The target is the Inhibitor I9 domain-containing protein from Ceratopteris richardii.

Target sequence: MVEEAKVYIVYMERQERASPETLESSHLQILTSLLGSEEAAMAALLYSYKTTVNGFSAKLTSAQAEELRGKPGVLQVTESQTFQLQGETATTKPNVM

Starting nanobody, numbered sequentially along the chain: QVQLQESGGGLVQPGGSLRLSCIASGRDSDADATGWFRQVPGKERTFVSGISFIFGRMYYVNSVKGRFTISRDRAKNTVYLQMNSLKPEDTAVYYCAAQDISKGKEYWGQGTQVTVSS

Predicted starting complex, target first:
């Protein structure tokens, strides 16, 4: 049974003085560590939230989402069934190598 | 499209108070979070305070805790920043920013000047 990637919203602690650029870089770094490469991280990342809420949305398997829940600075990981970037219908498919 | 409009800036003496307003309007103007940044000329914008409607959380940087209060009037689609005990170092242009998390969008206002001097 192939585990399907779905859209998850990842909520992180708000750093007091982190710039939007610094927050954005940290989102990509966490995904790179989780997925094994920057290329995979960039492919999975949907959006970086970098003003009030520090977090991001990404295409992840449920196992990857659960691994994220255990990382320092991650407060909550929630599956989003209604995420829609720029009018695109969110369709989650397995990430095949 | 969402439009944000700040108001309530001005000139005030040290120890004084101001109340900033951020009014959201336009199609699909519901936001999941709204916050305030400030910018001094020659420096990047820095976070001041925010309110997340989806998580029910309020955020403040340490330098404004106890002096600034963020709040929301949902009926008016407005977020307020009550600024008390103002200091000269609070002088900046204050910008509001809103997040639509489910659509992956963030919006900025045009800014309002706050000047604290004797």
């Amino acid at each position: 049974m192939v585990e399907e990637a779905k859209v998850y919203i990842v909520y992180m602690e708000r750093q007091e003085r982190a710039s939007p650029e610094t927050l954005e870089s940290s989102h990509l770094q966490i995904l790179t560590s989780l997925l094994g490469s920057e290329e995979a991280a960039m492919a999975a990342l949907l959006y970086s939230y970098k003003t009030t809420v520090n977090g991001f949305s990404a295409k992840l398997t449920s196992a990857q989402a659960e691994e994220l829940r255990g990382k320092p600075g991650v407060l909550q990981v929630t599956e989003s069934q209604t995420f829609q970037l720029q009018g695109e219908t969110a369709t989650t498919k397995p990430n095949v190598m | 499209q969402v439009q944000l409009q700040e108001s309530g800036g001005g000139l005030v003496q040290p120890g004084g108070s101001l109340r900033l307003s951020c009014i959201a309007s336009g199609r699909d103007s519901d936001a999941d979070a709204t916050g305030w940044f400030r910018q001094v000329p020659g420096k990047e914008r820095t976070f001041v305070s925010g309110i997340s409607f989806i998580f029910g959380r309020m955020y403040y940087v340490n330098s404004v805790k106890g002096r600034f209060t963020i709040s929301r009037d949902r009926a008016k689609n407005t977020v307020y920043l009550q600024m008390n005990s103002l200091k000269p170092e609070d002088t900046a242009v204050y910008y509001c920013a809103a997040q639509d998390i489910s659509k992956g969008k963030e919006y900025w206002g045009q800014g309002t000047q706050v000047t604290v001097s004797s």

All structures and binding outcomes here are computed rather than measured.

According to the prediction, the I51V/S102M variant binds the target worse than the starting design. In the starting binder, I51 in CDR2 only grazes target T52, while S102 in CDR3 makes a backbone-to-backbone hydrogen bond with target Q84. The variant cannot be placed reliably on the target, so its contacts offer no explanation, and the loss cannot be assigned to either mutation. The starting design remains the current lead.

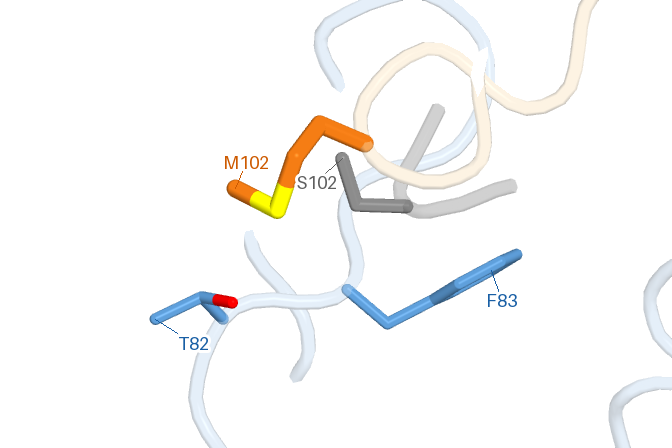
S102M overlaid on the earlier design's pose near target T82 and F83, with the old side chain gray, the new one orange and target residues blue. Only one of the repeated predictions is pictured each time, with dashes for its possible hydrogen bonds; the text counts only contacts that most of the models share.

Carrying I101V, the binder is expected to attach less firmly than the current lead. Binder I101, in CDR3, rests against target I9, Y49 and V53, and its backbone hydrogen-bonds to Y49. Valine is one carbon shorter and may fill this hydrophobic patch too loosely in the present background, though there is no dependable model of the complex to confirm it. The mutation is set aside.

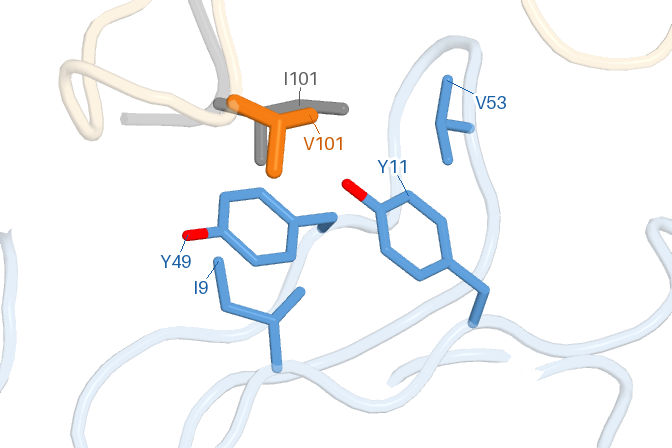
I101V with target I9, Y11, Y49 and V53.

If S102A is introduced, predicted binding stays about the same. Alanine keeps the backbone hydrogen bond to target Q84, and the neighboring binder residue I101 picks up a contact with target Y11. A bond between backbones needs no particular side chain, which probably explains why the serine hydroxyl is dispensable here. The current lead is unchanged.

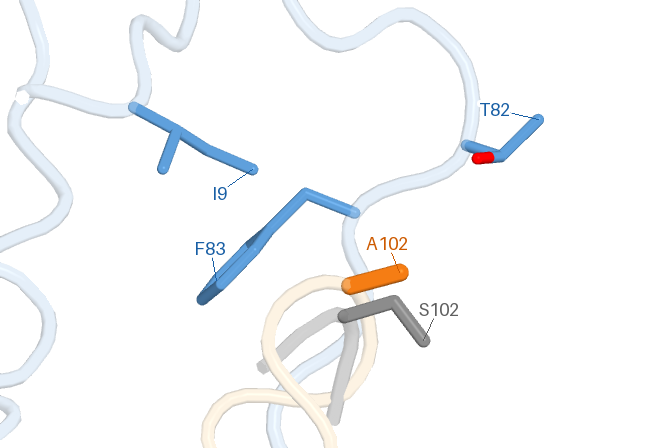
S102A with target I9, T82 and F83.

Against the current lead, K103T/G104N likely loses on predicted binding. Both CDR3 residues start with only glancing contacts, K103 with target Q84, L85 and Q86, and G104 with target Y47, Y49, F83 and L85. The pair removes a positive charge and puts a polar amide beside a largely aromatic surface. Either could be costly, but the variant's placement is too uncertain to tell, and neither is kept.

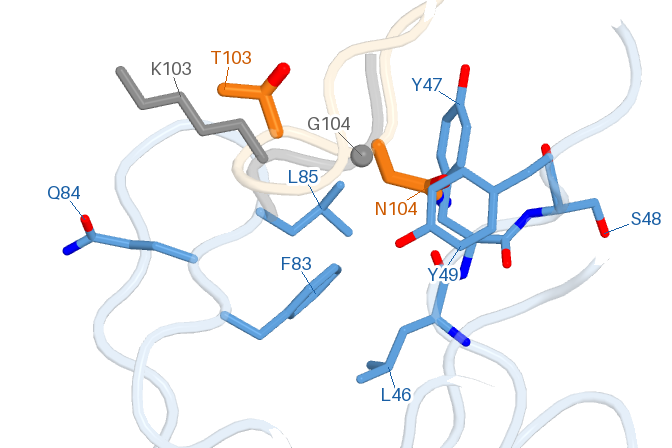
K103T/G104N overlaid on the earlier design's pose, near target Y47, Y49, F83, Q84 and L85.

Next to the current lead, the F55L variant is predicted to bind better. In CDR2, F55 lies against target Y11, whereas leucine reaches both Y11 and V53. Nearby, binder R57 gains a salt bridge to target E13 and a contact with target L75. In exchange, the binder gives up the T34 backbone bond to target T52, Q99 packing against target T51 and the E106 salt bridge to target K50. The smaller, still hydrophobic side chain may let CDR2 settle more favorably. This variant becomes the current lead.

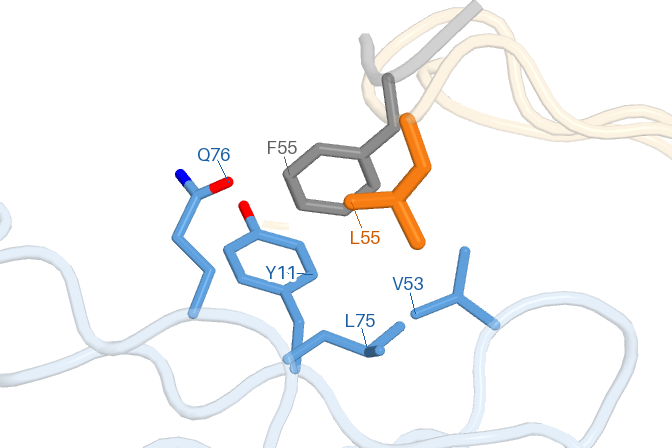
F55L with target Y11, V53, L75 and Q76.

The prediction has the G104P variant binding better than the current lead. Where glycine hardly meets the target, proline sits against target Y47, Y49, F83 and L85. Its ring offers a nonpolar surface to these aromatic and aliphatic side chains, and may also hold CDR3 in a suitable shape. Binder Q99 gains a hydrogen bond to the target T52 backbone and binder S102 gains one to target T82, although binder K103 and K105 lose their contacts with target Q86. G104P is carried forward alongside F55L.

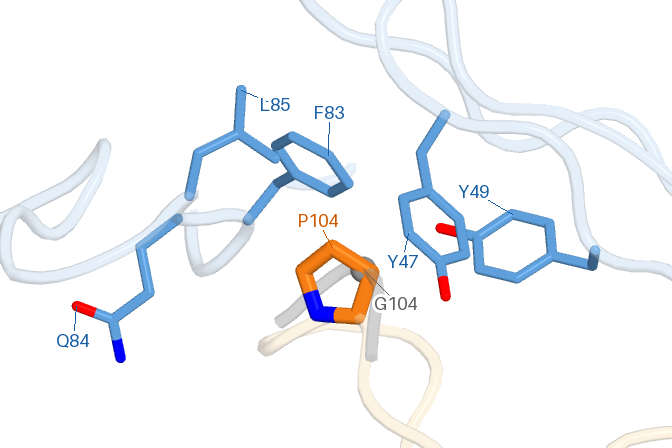
G104P with target Y47, Y49, F83, Q84 and L85.

With S52I/S102H, the binder is expected to attach more firmly than the current lead. In CDR2, isoleucine turns a marginal contact with target V53 into hydrophobic packing. In CDR3, histidine preserves the backbone bond to target Q84 and trades serine's hydrogen bond to target T82 for both a hydrogen bond and packing with target S80. Binder E106 also gains a hydrogen bond to target T51, while binder Y59 leaves target T52. Either mutation could account for the gain, and both enter the current lead.

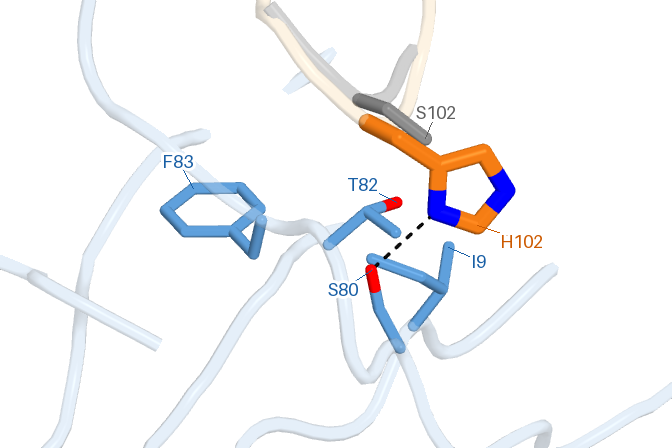
S102H with target I9, S80, T82 and F83.

If Q99M/E106S is introduced, computed binding weakens sharply. Binder Q99, in CDR3, hydrogen-bonds to the backbone of target T52 and V53. Methionine lies against target Y49, T52 and V53 but cannot replace those bonds. Further along the loop, E106 loses its hydrogen bond and packing with target T51, and the shorter serine bonds to T52 instead. The salt bridge from binder R57 to target E13 also disappears. Extra packing seems a poor substitute for these polar contacts, though the two mutations cannot be judged separately. Both are dropped.

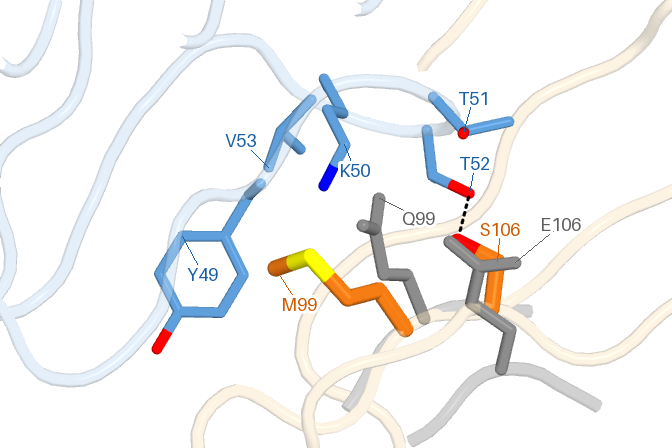
Q99M/E106S with target Y49, K50, T51, T52 and V53.

Against the current lead, G35L/I101V likely wins on modelled binding. In CDR1, G35 scarcely reaches target T52, while leucine fills the space against T52 and V53. Binder V101 keeps the contacts with target I9 and Y49, including the backbone hydrogen bond, but no longer reaches V53. In CDR2, I52 gains target Y11 and I54 gains target T78, while framework residue F37 shifts from target T51 to T52.

I101V alone is unfavorable in the starting design, so one reading is that L35 covers the part of target V53 that valine leaves open. The background has also changed in other places, however, and G35L is not isolated. The pair is carried forward.

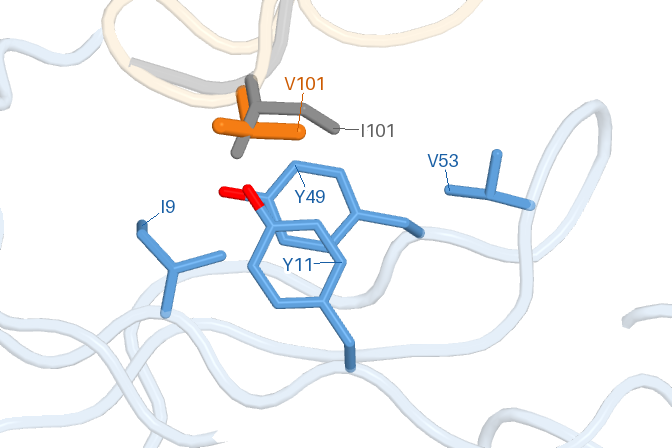
I101V with target I9, Y11, Y49 and V53.

Compared with the current lead, the L55W/P104S variant is predicted to bind far worse. By this stage binder L55 lies against target L75 and Q76, and P104 still covers target Y47, Y49, F83 and L85. Tryptophan may be too bulky for the first site, and serine lacks the rigid nonpolar ring that appears to suit the second. No trustworthy bound structure emerges to support either idea, and the current lead stands.

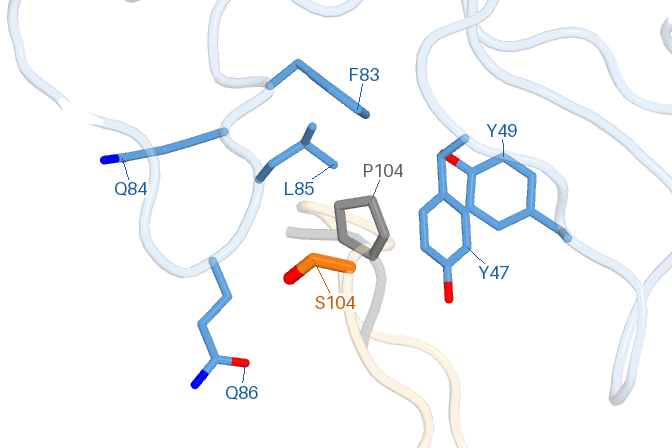
P104S overlaid on the earlier design's pose, near target Y47, Y49, F83 and L85.

According to the prediction, the Y59N/E106D variant binds much worse than the current lead. Binder position 59, in CDR2, is peripheral either way, brushing target L75 as tyrosine and target R14 as asparagine. Aspartate at 106 retains both the hydrogen bond to target T51 and the packing against T52. These direct contacts do not explain so large a loss. Binder L35 does lose target V53, and binder I54 loses target T78, which may signal a shift across the interface. Neither mutation is retained.

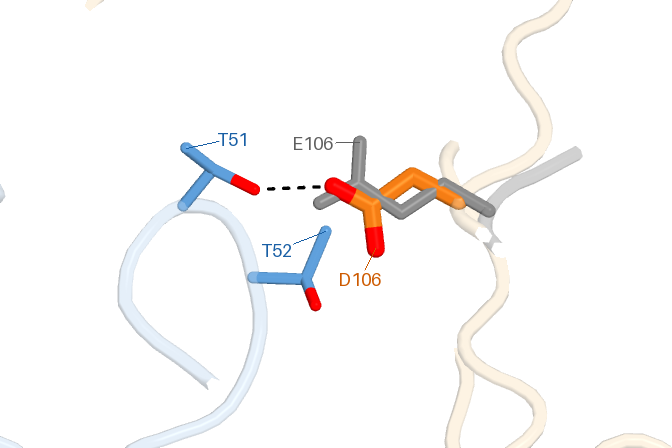
E106D with target T51 and T52.

Carrying H102S/P104I, the binder is expected to attach far less firmly than the current lead. Serine at 102 still bonds to target S80 and Q84, but leans on target T82 in place of S80. Isoleucine at 104 keeps target Y47, F83 and L85 and loses Y49. Binder Q99 also loses target Y49, and binder L35 loses target V53. Hydrophobicity alone may not replace proline's shape, although removing the histidine could matter as much. The variant is discarded.

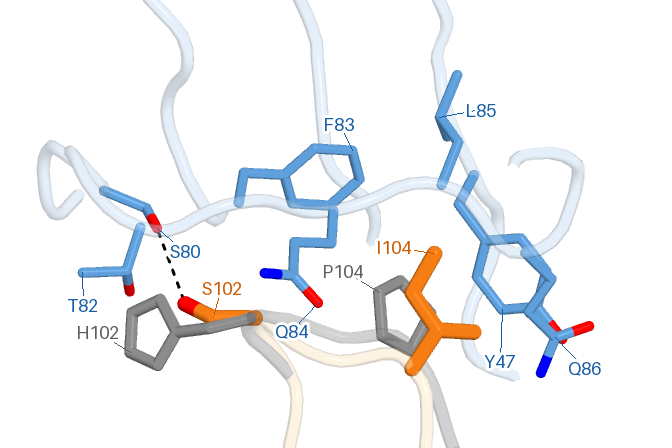
H102S/P104I with target Y47, S80, T82, F83, Q84 and L85.

If D32E/A97S is introduced, predicted binding falls steeply. Binder D32, in CDR1, only skims target Y11, and A97, at the base of CDR3, only skims target T52. The mutations lengthen one side chain and add a hydroxyl to the other, yet the model finds no convincing way to seat the variant. Such slight starting contacts leave the result unexplained. The current lead stays as it is.

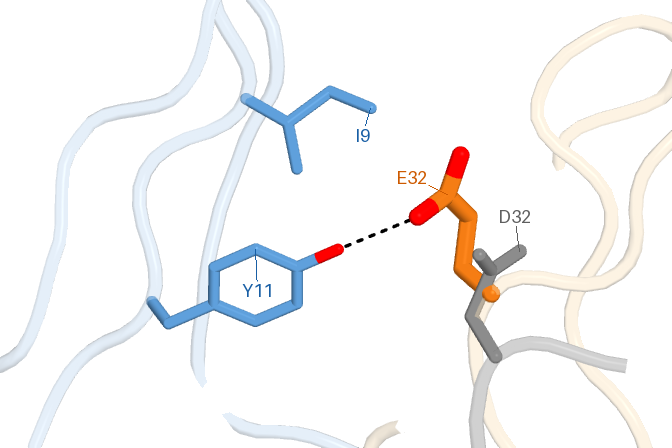
D32E with target I9 and Y11.

Against the current lead, E106G likely loses on computed binding, and by a wide margin. The binder's glutamate hydrogen-bonds to target T51 and rests against target T52. Glycine has no side chain for either role and makes the end of CDR3 more flexible. The variant's bound position is uncertain, but as a single mutation it points directly to the importance of position 106. The glutamate stays.

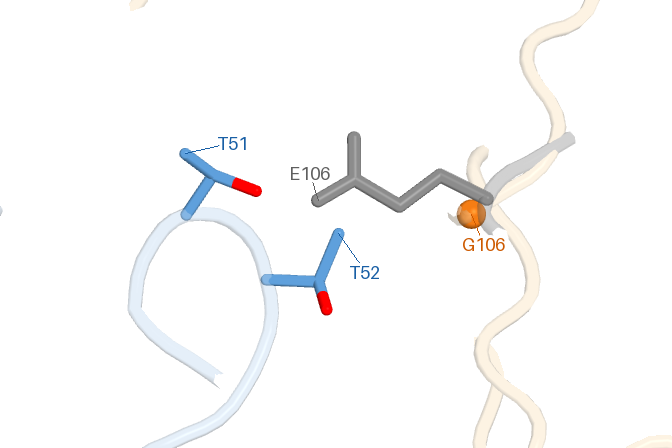
E106G overlaid on the earlier design's pose, near target T51 and T52.

Next to the current lead, the L35D variant binds worse in the model. Binder L35 contacts target T52 and V53, whereas aspartate keeps T52, adds a hydrogen bond to it and loses V53. Binder F37 and Q99 both lose their interactions with target T52, and binder I54 loses target T78. The new bond probably cannot repay the lost packing and the cost of placing a charge beside a hydrophobic residue. Leucine is retained.

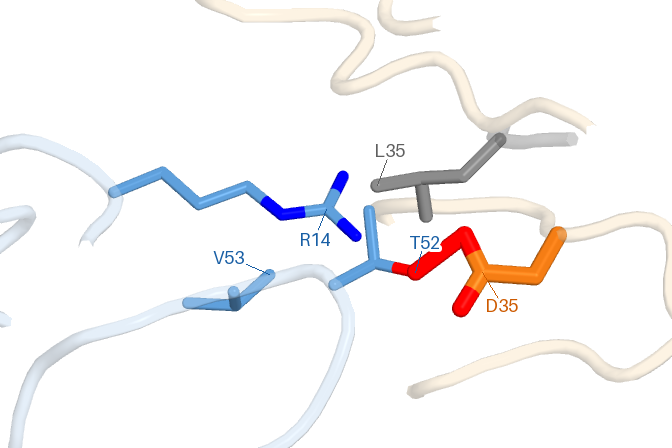
L35D with target R14, T52 and V53.

The prediction has the Q99E variant binding worse than the current lead. Glutamate, like glutamine, lies against target Y49 and hydrogen-bonds to target T52. Binder E106 and W108 gain contacts with target T51, while binder L35 loses target V53. With the direct contacts unchanged, the likelier cause is chemical: glutamate brings in a charge that is costly to take out of water, and it lacks the amide's hydrogen-bond donor. The mutation is not kept.

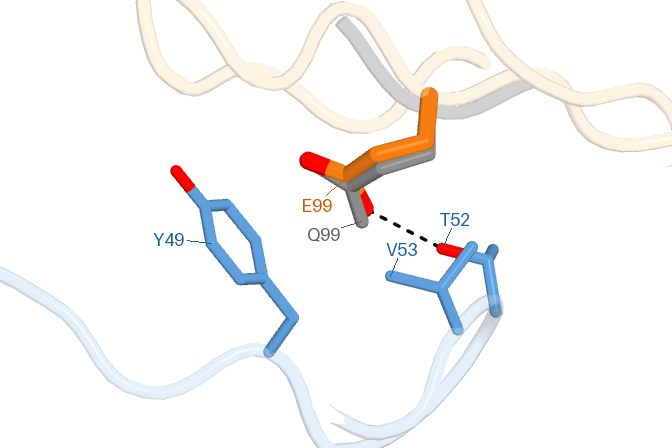
Q99E with target Y49, T52 and V53.

The best design overall carries G35L/S52I/F55L/I101V/S102H/G104P. It is predicted to bind far better than the starting nanobody, and its interface is modelled with confidence.

Final sequence: QVQLQESGGGLVQPGGSLRLSCIASGRDSDADATLWFRQVPGKERTFVSGIIFILGRMYYVNSVKGRFTISRDRAKNTVYLQMNSLKPEDTAVYYCAAQDVHKPKEYWGQGTQVTVSS

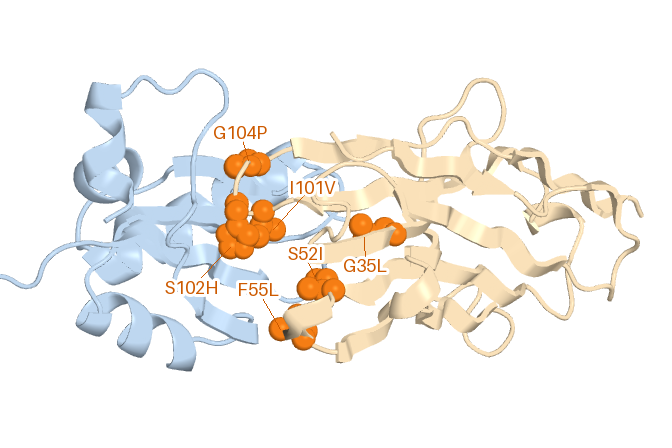
The whole final complex, with the target pale blue, the binder pale orange and side chains that differ from the start as orange spheres.

The predictions favor a binder that combines compact nonpolar side chains with a few well-placed polar ones. In CDR3, that means proline at 104 against target Y47, Y49, F83 and L85, and an aliphatic residue at 101 against target I9 and Y49, with valine favorable only in a design that also has L35. Binder position 102 supplies a backbone bond to target Q84, and histidine there also engages target S80, though its own contribution is not isolated. The preferred polar residues are neutral glutamine at 99, bonding to target T52, and glutamate at 106, bonding to target T51.

Outside CDR3, the predictions favor aliphatic packing: binder L35 on target T52 and V53, I52 on target Y11 and V53, I54 on target Y11 and T78, and L55 on target L75 and Q76. The binder's framework adds F37 and W108 against target T52 and F47 against target R14, all untested by mutation.

The clearest things to avoid are a negative charge at binder position 35 or 99 and removal of the side chain at 106. Replacing P104 with serine or isoleucine, shortening E106 to aspartate or serine, enlarging L55 to tryptophan and introducing D32E/A97S all accompany large predicted losses, but that evidence comes only from paired mutations.